# Side-chain swaps in a minibinder against NrdR

The target was the transcriptional repressor NrdR from *Cereibacter sphaeroides*.

Target sequence: MRCPFCGNIDTQVKDSRPAEDHVSIRRRRFCPACGGRFTTYERVQLRDLVVIKSSGKREDFDRTKLERSIRIAMQKRPIEPERIDQMISGIVRRLESLGDTDIPSKVIGEIVMESLARIDTVAYVRFASVYKNFQAADDFDKFVSELRPSAPAEE

Starting binder sequence: DEEEEEERYRRRIRELKKEAREVIKKSKGRSEKVRRFMLLIQFFFEMADAMEFFFDMEDIEKQAERLYRILLRLVQ

Backbone model:
Amino acid sequence: MRCPFCGNIDTQVKDSRPAEDHVSIRRRRFCPACGGRFTTYERVQLRDLVVIKSSGKREDFDRTKLERSIRIAMQKRPIEPERIDQMISGIVRRLESLGDTDIPSKVIGEIVMESLARIDTVAYVRFASVYKNFQAADDFDKFVSELRPSAPAEE
Amino acid sequence: DEEEEEERYRRRIRELKKEAREVIKKSKGRSEKVRRFMLLIQFFFEMADAMEFFFDMEDIEKQAERLYRILLRLVQ
């Protein structure tokens, strides 16, 4: 591994231990060229995901944004934050199993709705009513037109 | 730039959210169907900022404008 101080590539691992987070390996490293000492953490990296929005715009997958959407849907619901984290991790694993790095946001939205339906019906309804509203705006216009009593042409 | 444009959309969405809340608060004596639609519009505004994972802010703002116009027609 390259030394962060002098750029020497031939650095040495002196110690490797499981990190306290249980998902990383902590390695203490030494650079014989400059005498620098540094620590690296090795963790599993699943594929980098890219979200393709309905506009065609490409954005890196941002777990924090996804979590915020889900937490708002679950506002005032008796769901532990740990359960939400587990659901999000399951969604990520499922997305990675699709075999593509570029994933349409529609696919992610369907998976989120499916996961919410299994965990909490109220959160599912809140999320789905908003998410599907982008698809069904014409239904609102039609509904409003049917309710206007000043439309005598219907006679 | 894009960041400034997105912030303009976010400000507009927040403005529309405030206006929609006032319109809904003042409405009464409406049918159950109309009230259900008003609740759906209210849910949209509560979650609009959270939808940026799925949709561009411009699209969210366009939908907010559309729903606000529908809300105004519901109360006429």

All structures and outcomes here were computed predictions, and none was measured in an experiment.

## 1. Q76->L

Relative to the starting design, Q76->L was predicted to bind about the same. Q76 was the binder's C-terminal residue, just beyond helix 3, and had no steady contact with the target. Leucine had none either. A hydrophobic side chain generally helps an interface by being buried against a partner, and this one found no such surface. The starting design remained the current lead.

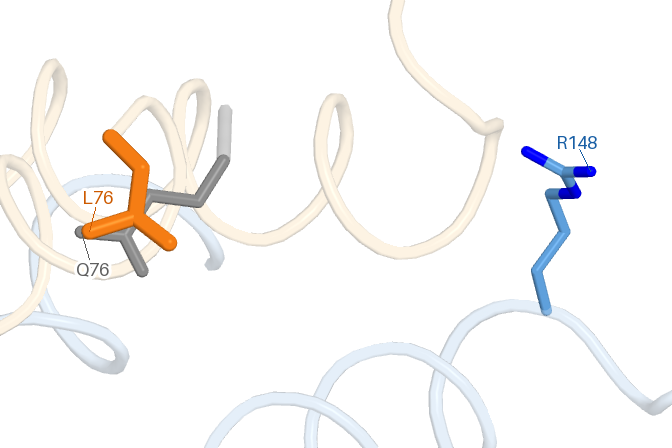
The Q76->L swap near target R148, with the old side chain in gray, the new one in orange and the target in blue. Dashes in these pictures mark polar contacts in a single prediction; the text follows the consensus of the predictions, so the two can differ.

## 2. K33->Q

The K33->Q variant was expected to bind the target about as well as the current lead. In binder helix 2, K33 had rested against target F143, whereas glutamine lay against target L147. Both side chains have methylene groups that can cover a hydrophobic neighbor, so one modest contact probably replaced another. The lysine had formed no salt bridge in this pose, and its charge appeared dispensable. The swap was not kept.

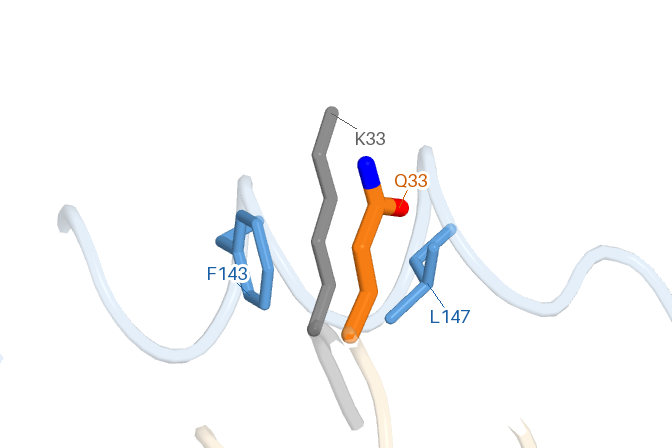
The K33->Q swap with target F143 and L147.

## 3. Q76->W

With Q76->W in place, the binder matched the current lead in predicted binding. Even the large indole ring of tryptophan made no lasting contact from the end of the chain. Elsewhere, binder L40 lost its packing against target F140, at no evident cost. The glutamine was retained.

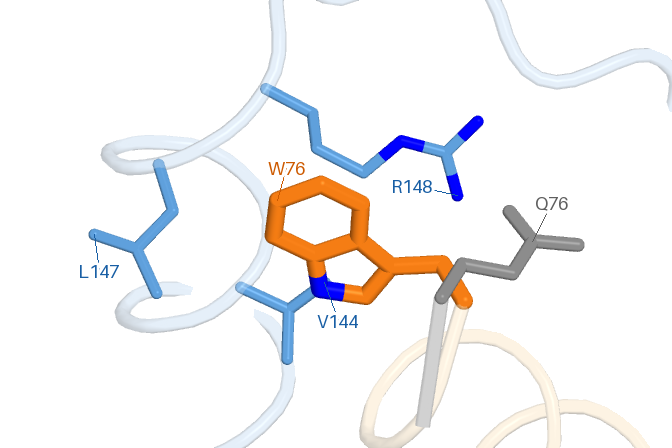
The Q76->W swap near target V144, L147 and R148.

## 4. Q63->A

The Q63->A variant and the current lead were computed to bind about equally. Q63, in binder helix 3, had hydrogen-bonded to the backbone of target N133 and touched target F134. Alanine kept the F134 contact but could not form the side-chain hydrogen bond.

Meanwhile, binder F43 gained contacts with target I72 and V130, and binder A50 moved from target I72 to R68. Either these adjustments offset the loss, or the bond had been worth little, as is common when water can take a polar partner's place. Q63 stayed.

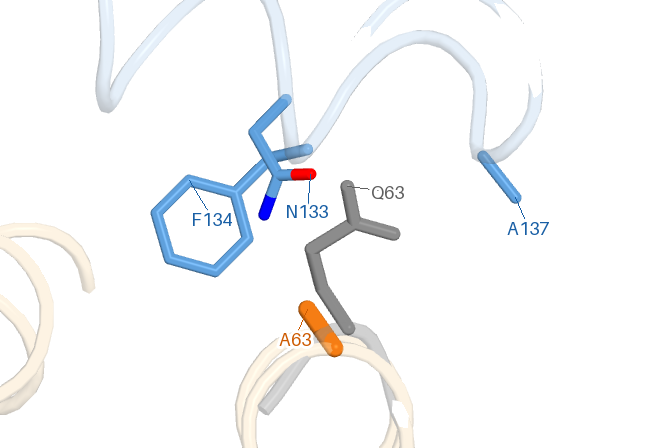
The Q63->A swap with target N133, F134 and A137.

## 5. A50->I

Relative to the current lead, A50->I was predicted to bind worse. A50, in binder helix 2, had fitted against target S69 and I72. Isoleucine kept those contacts and also reached target F127, but binder M47 and M51 both lost their hold on that ring.

The likely explanation was crowding. A bulky, β-branched side chain in a space suited to a methyl group could have displaced its neighbors, a loss that newly formed contacts, including one between binder F43 and target V130, did not repay. Alanine was retained.

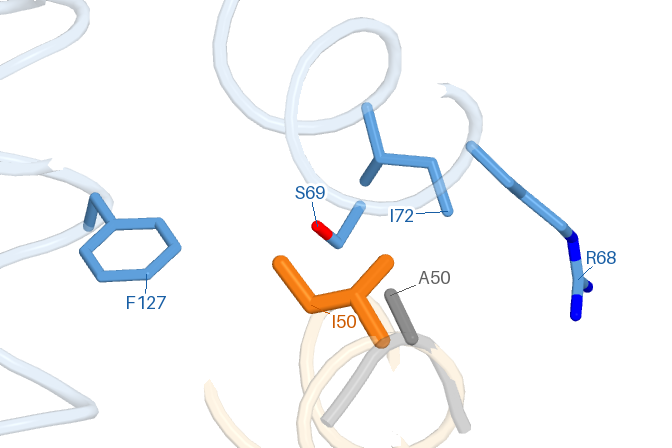
The A50->I swap with target R68, S69, I72 and F127.

## 6. F44->K

The F44->K variant was predicted to bind the target about as well as the current lead. F44, in binder helix 2, had packed against target F134, while lysine lay against target V130 instead. Replacing an aromatic ring with a charged group is usually costly at a buried site. Here the lysine's aliphatic stem may have supplied enough packing while its amino group stayed in solvent. The swap was not carried forward.

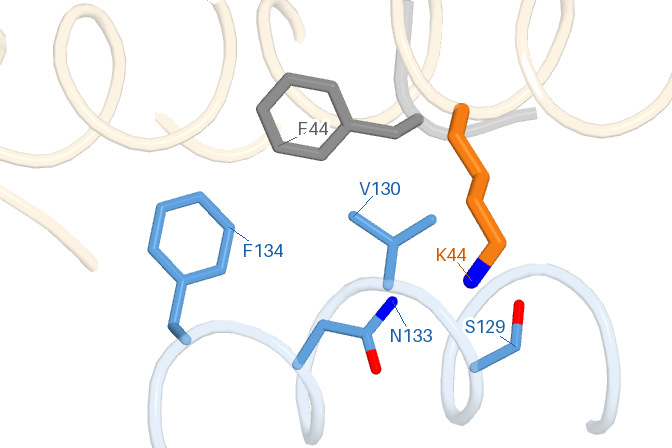
The F44->K swap with target S129, V130, N133 and F134.

## 7. Q76->F

With Q76->F in place, the binder was level with the current lead in modelled binding. Phenylalanine, like the glutamine it replaced, had no stable contact with the target. Leucine, tryptophan and phenylalanine had now given the same result, suggesting that the binder's C-terminus lay outside the working interface. The current lead was unchanged.

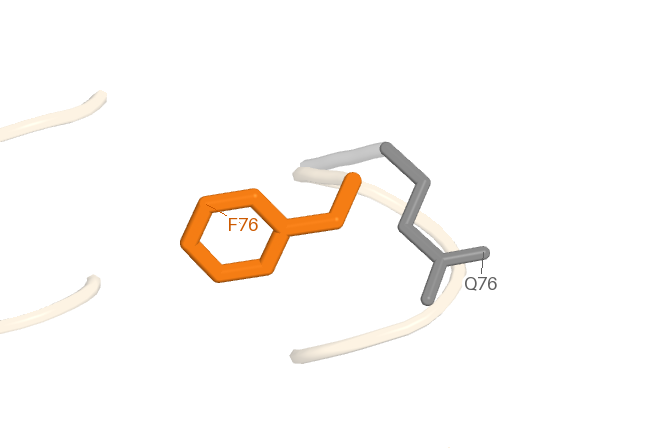
The Q76->F swap, with the old binder laid onto the new pose and no target residue close enough to draw.

## 8. L67->H

Set side by side, the L67->H variant and the current lead had about the same predicted affinity. L67, in binder helix 3, had touched target N133 and F140, and the more polar histidine kept only N133. Binder L40 also lost target F140, and binder A50 lost target I72.

In exchange, binder E46 packed against target I72 and hydrogen-bonded to target Q75, while binder F55 reached target Q135. Gains and losses seemed to balance, and leucine stayed.

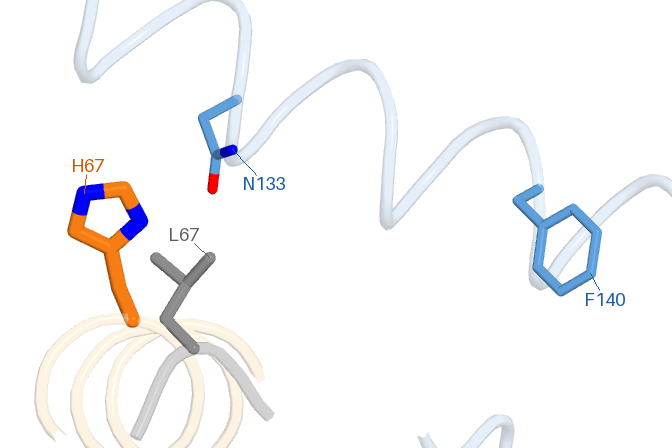
The L67->H swap with target N133 and F140.

## 9. I70->V

Relative to the current lead, I70->V was expected to bind about the same. I70, in binder helix 3, had packed against target V144, and valine, shorter by one carbon, made no steady contact. Binder F37 picked up V144, while binder L40 lost target F140. The isoleucine's contact was apparently minor or easily replaced. The swap was not kept.

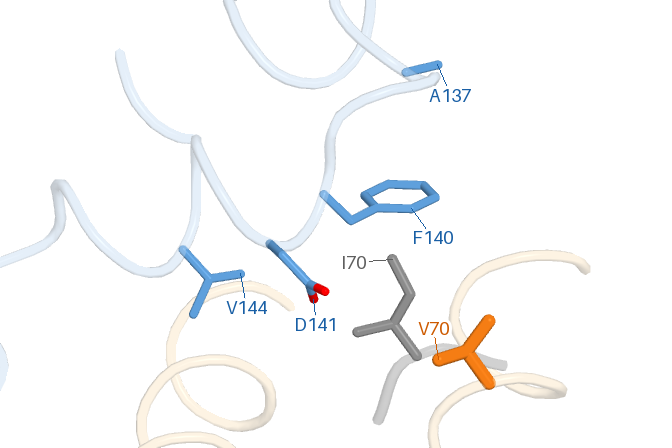
The I70->V swap near target A137, F140, D141 and V144.

## 10. R73->I

The R73->I variant was predicted to bind the target worse than the current lead. R73, in binder helix 3, had only grazed target V144, and isoleucine had no lasting contact. Binder E6 came near the like-charged target E59, but that had also happened without penalty in variants 1 and 2.

The contacts therefore did not explain the decline. Arginine favors helices more than isoleucine does and suits an exposed surface, so an effect on the binder's own structure was possible. R73 was retained.

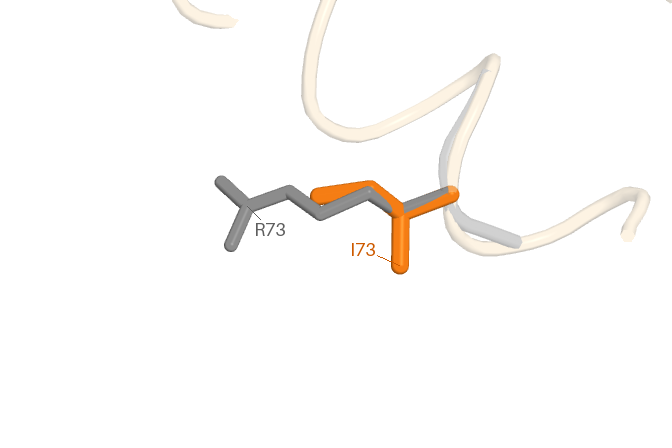
The R73->I swap, with the old binder laid onto the new pose and no target residue within drawing range.

## 11. L74->K

With L74->K in place, the binder matched the current lead in computed binding. L74, near the end of binder helix 3, had touched target F143, whereas lysine touched target F140. Binder L40 moved from target F140 to L147, binder F43 also reached L147, and binder F55 gained target Q135. This end of the interface seemed able to exchange partners freely, as a loosely packed edge often can. The current lead stood.

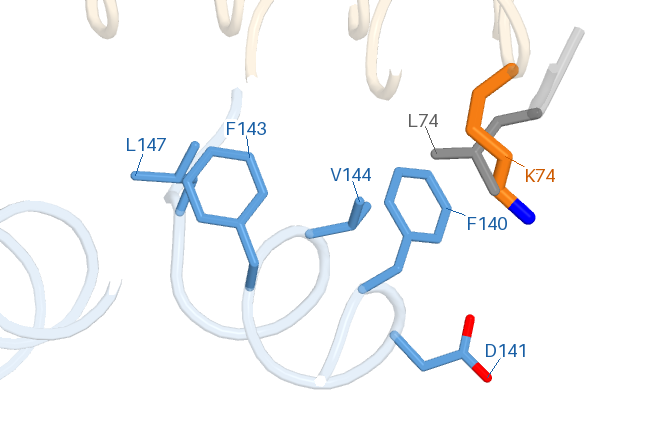
The L74->K swap with target F140, D141, F143, V144 and L147.

## 12. D49->E

Between the D49->E variant and the current lead, the variant was predicted to bind more tightly. D49, in binder helix 2, had no steady target contact. Glutamate, longer by one methylene, just brushed target R68, and the neighboring binder A50 shifted from target I72 to R68.

The longer side chain may have brought its negative charge nearer the arginine, although no salt bridge was seen. Glutamate also suits a helix better than aspartate does. Either could have helped, but so faint a contact left the cause uncertain. This variant became the current lead.

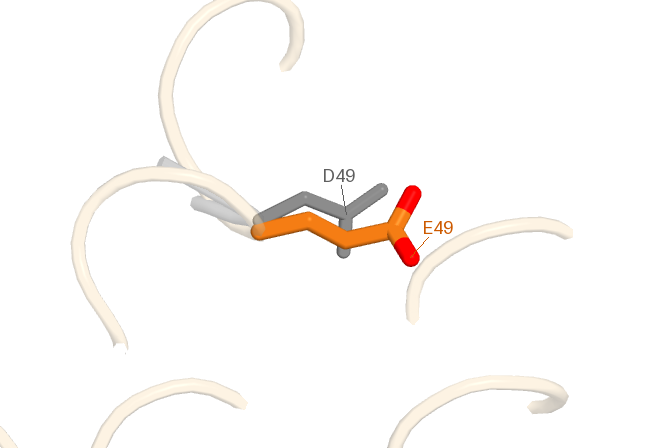
The D49->E swap, with no target residue close enough to draw.

## 13. I70->V

Relative to the current lead, which now carried E49, I70->V was predicted to bind about the same. This time valine preserved the isoleucine's contact with target V144, and binder R66 gained a salt bridge to target D138. Valine had thus been neutral both with and without the V144 contact, which suggested that little depended on it. The swap was not adopted.

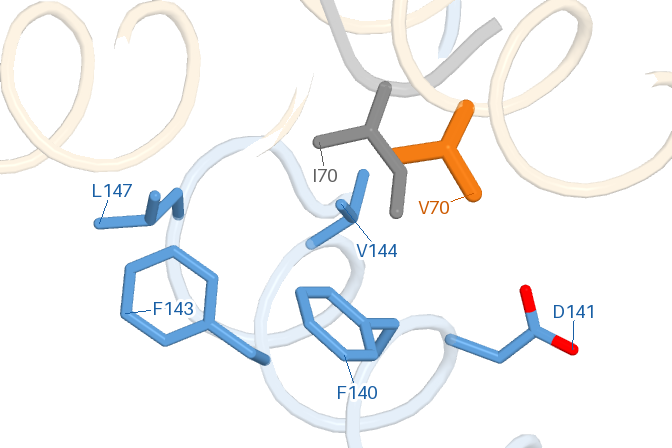
The I70->V swap in the E49 background, with target F140, D141, F143, V144 and L147.

## 14. F54->L

The F54->L variant was predicted to bind the target far better than the current lead. F54, at the end of binder helix 2, had occupied a largely hydrophobic pocket formed by target I108, G109, F127 and Y131, with a backbone hydrogen bond to target S105. Leucine packed against all of these residues, including S105, although the hydrogen bond was gone.

The binder's pose also shifted. Binder K33 gained packing against target A137 and a salt bridge to target D138, and binder R36 settled against target F140. Contacts were lost between binder F44 and target F134, binder M47 and target V130, and binder A50 and target R68.

The rigid phenyl ring may have been too large for the pocket, with the smaller leucine letting the whole helix seat more favorably. The variant, carrying E49 and L54, became the current lead.

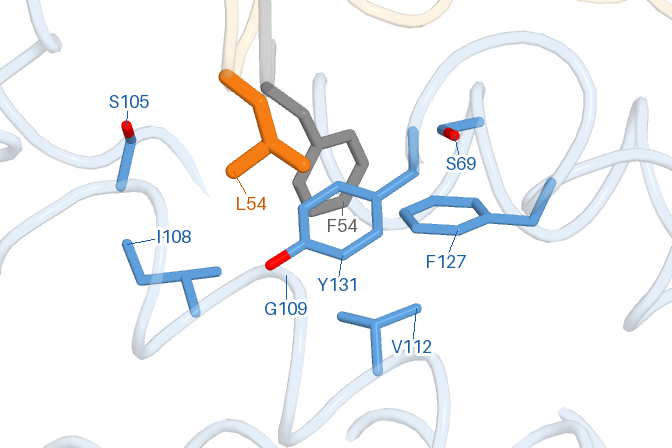
The F54->L swap with target S69, S105, I108, G109, V112, F127 and Y131.

## 15. I70->E

With I70->E in place, the binder outperformed the current lead in predicted binding. In the shifted pose, binder I70 had only skimmed target Q135, A136 and A137. Glutamate packed against A136, as did binder F37, while binder Q63 lost a hydrogen bond to the backbone of target S129.

The glutamate formed no salt bridge, so charge pairing across the interface did not explain the gain. Valine had changed little in the earlier pose, and the position now appeared to be partly exposed. A helix-favoring residue with a methylene stem and a polar tip plausibly suited such a site. This variant became the current lead.

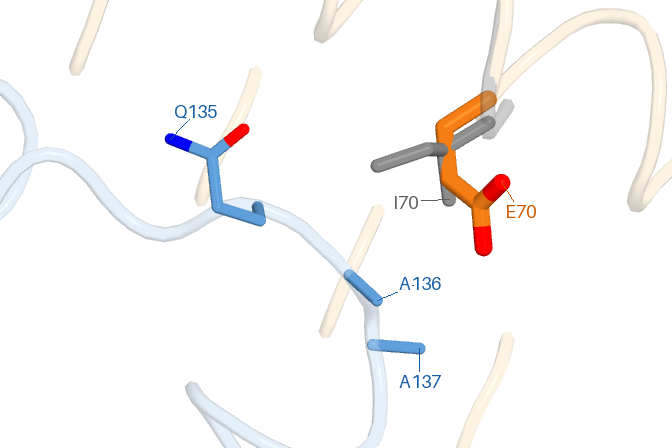
The I70->E swap with target Q135, A136 and A137.

## 16. F43->Y

Compared with the current lead, the F43->Y variant had about the same computed affinity. In binder helix 2, both rings lay against target V125 and R126. The added hydroxyl formed no hydrogen bond to the target, so the shared aromatic ring probably did the work in both cases. Phenylalanine was retained.

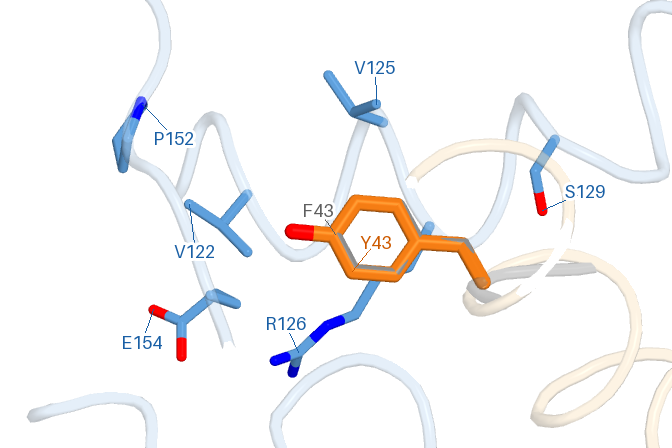
The F43->Y swap with target V122, V125, R126 and S129.

## The resulting design

The best design overall was variant 15, which combined D49->E, F54->L and I70->E. It was predicted to bind far better than the starting design, and its interface was modelled with confidence.

Final binder sequence: DEEEEEERYRRRIRELKKEAREVIKKSKGRSEKVRRFMLLIQFFFEMAEAMEFLFDMEDIEKQAERLYRELLRLVQ

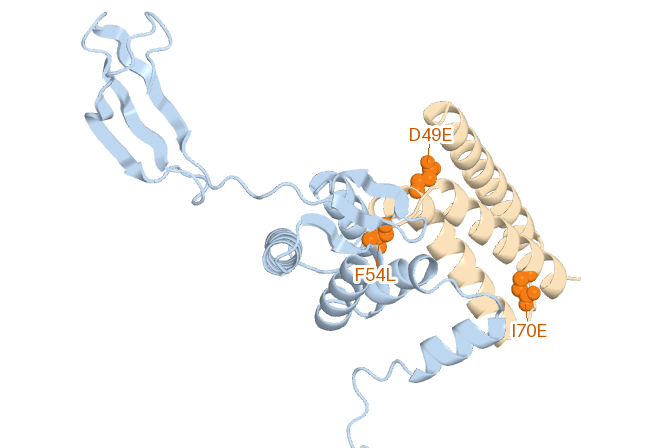
The whole final complex, with the target in pale blue, the binder in pale orange and the side chains that differ from the start as orange spheres.

## What NrdR wanted from a binder

The predictions favored a hydrophobic core built around the end of binder helix 2. Binder M47, M51, F53, L54 and F55 covered a target surface that included I72, I108, F127, V130 and Y131. Of these, only position 54 was varied, and there leucine was strongly preferred to phenylalanine. Binder position 50, against target S69, favored a small alanine over isoleucine. Further along, binder L40 covered target F134 and F140, and position 43 accepted either phenylalanine or tyrosine against target V125 and R126.

Around this core, the models favored long polar side chains. Binder K33 and R36 paired with target D138 and D141, binder E52 and D56 paired with target R68 and K53, and binder R66 hydrogen-bonded to target N133 and Q135. These pairings were not tested individually in the final pose. Glutamate was preferred at binder positions 49 and 70, although neither gain came with a salt bridge of its own.

The predictions argued against extra bulk at binder positions 50 and 54, and against replacing R73 with isoleucine. Hydrophobic residues at position 76 offered nothing. Positions 33, 44, 63, 67 and 74 each tolerated a swap, but only the earlier pose was tested, and that tolerance might not carry over. Overall, the models favored core side chains sized to their pockets, bordered by helix-friendly polar residues.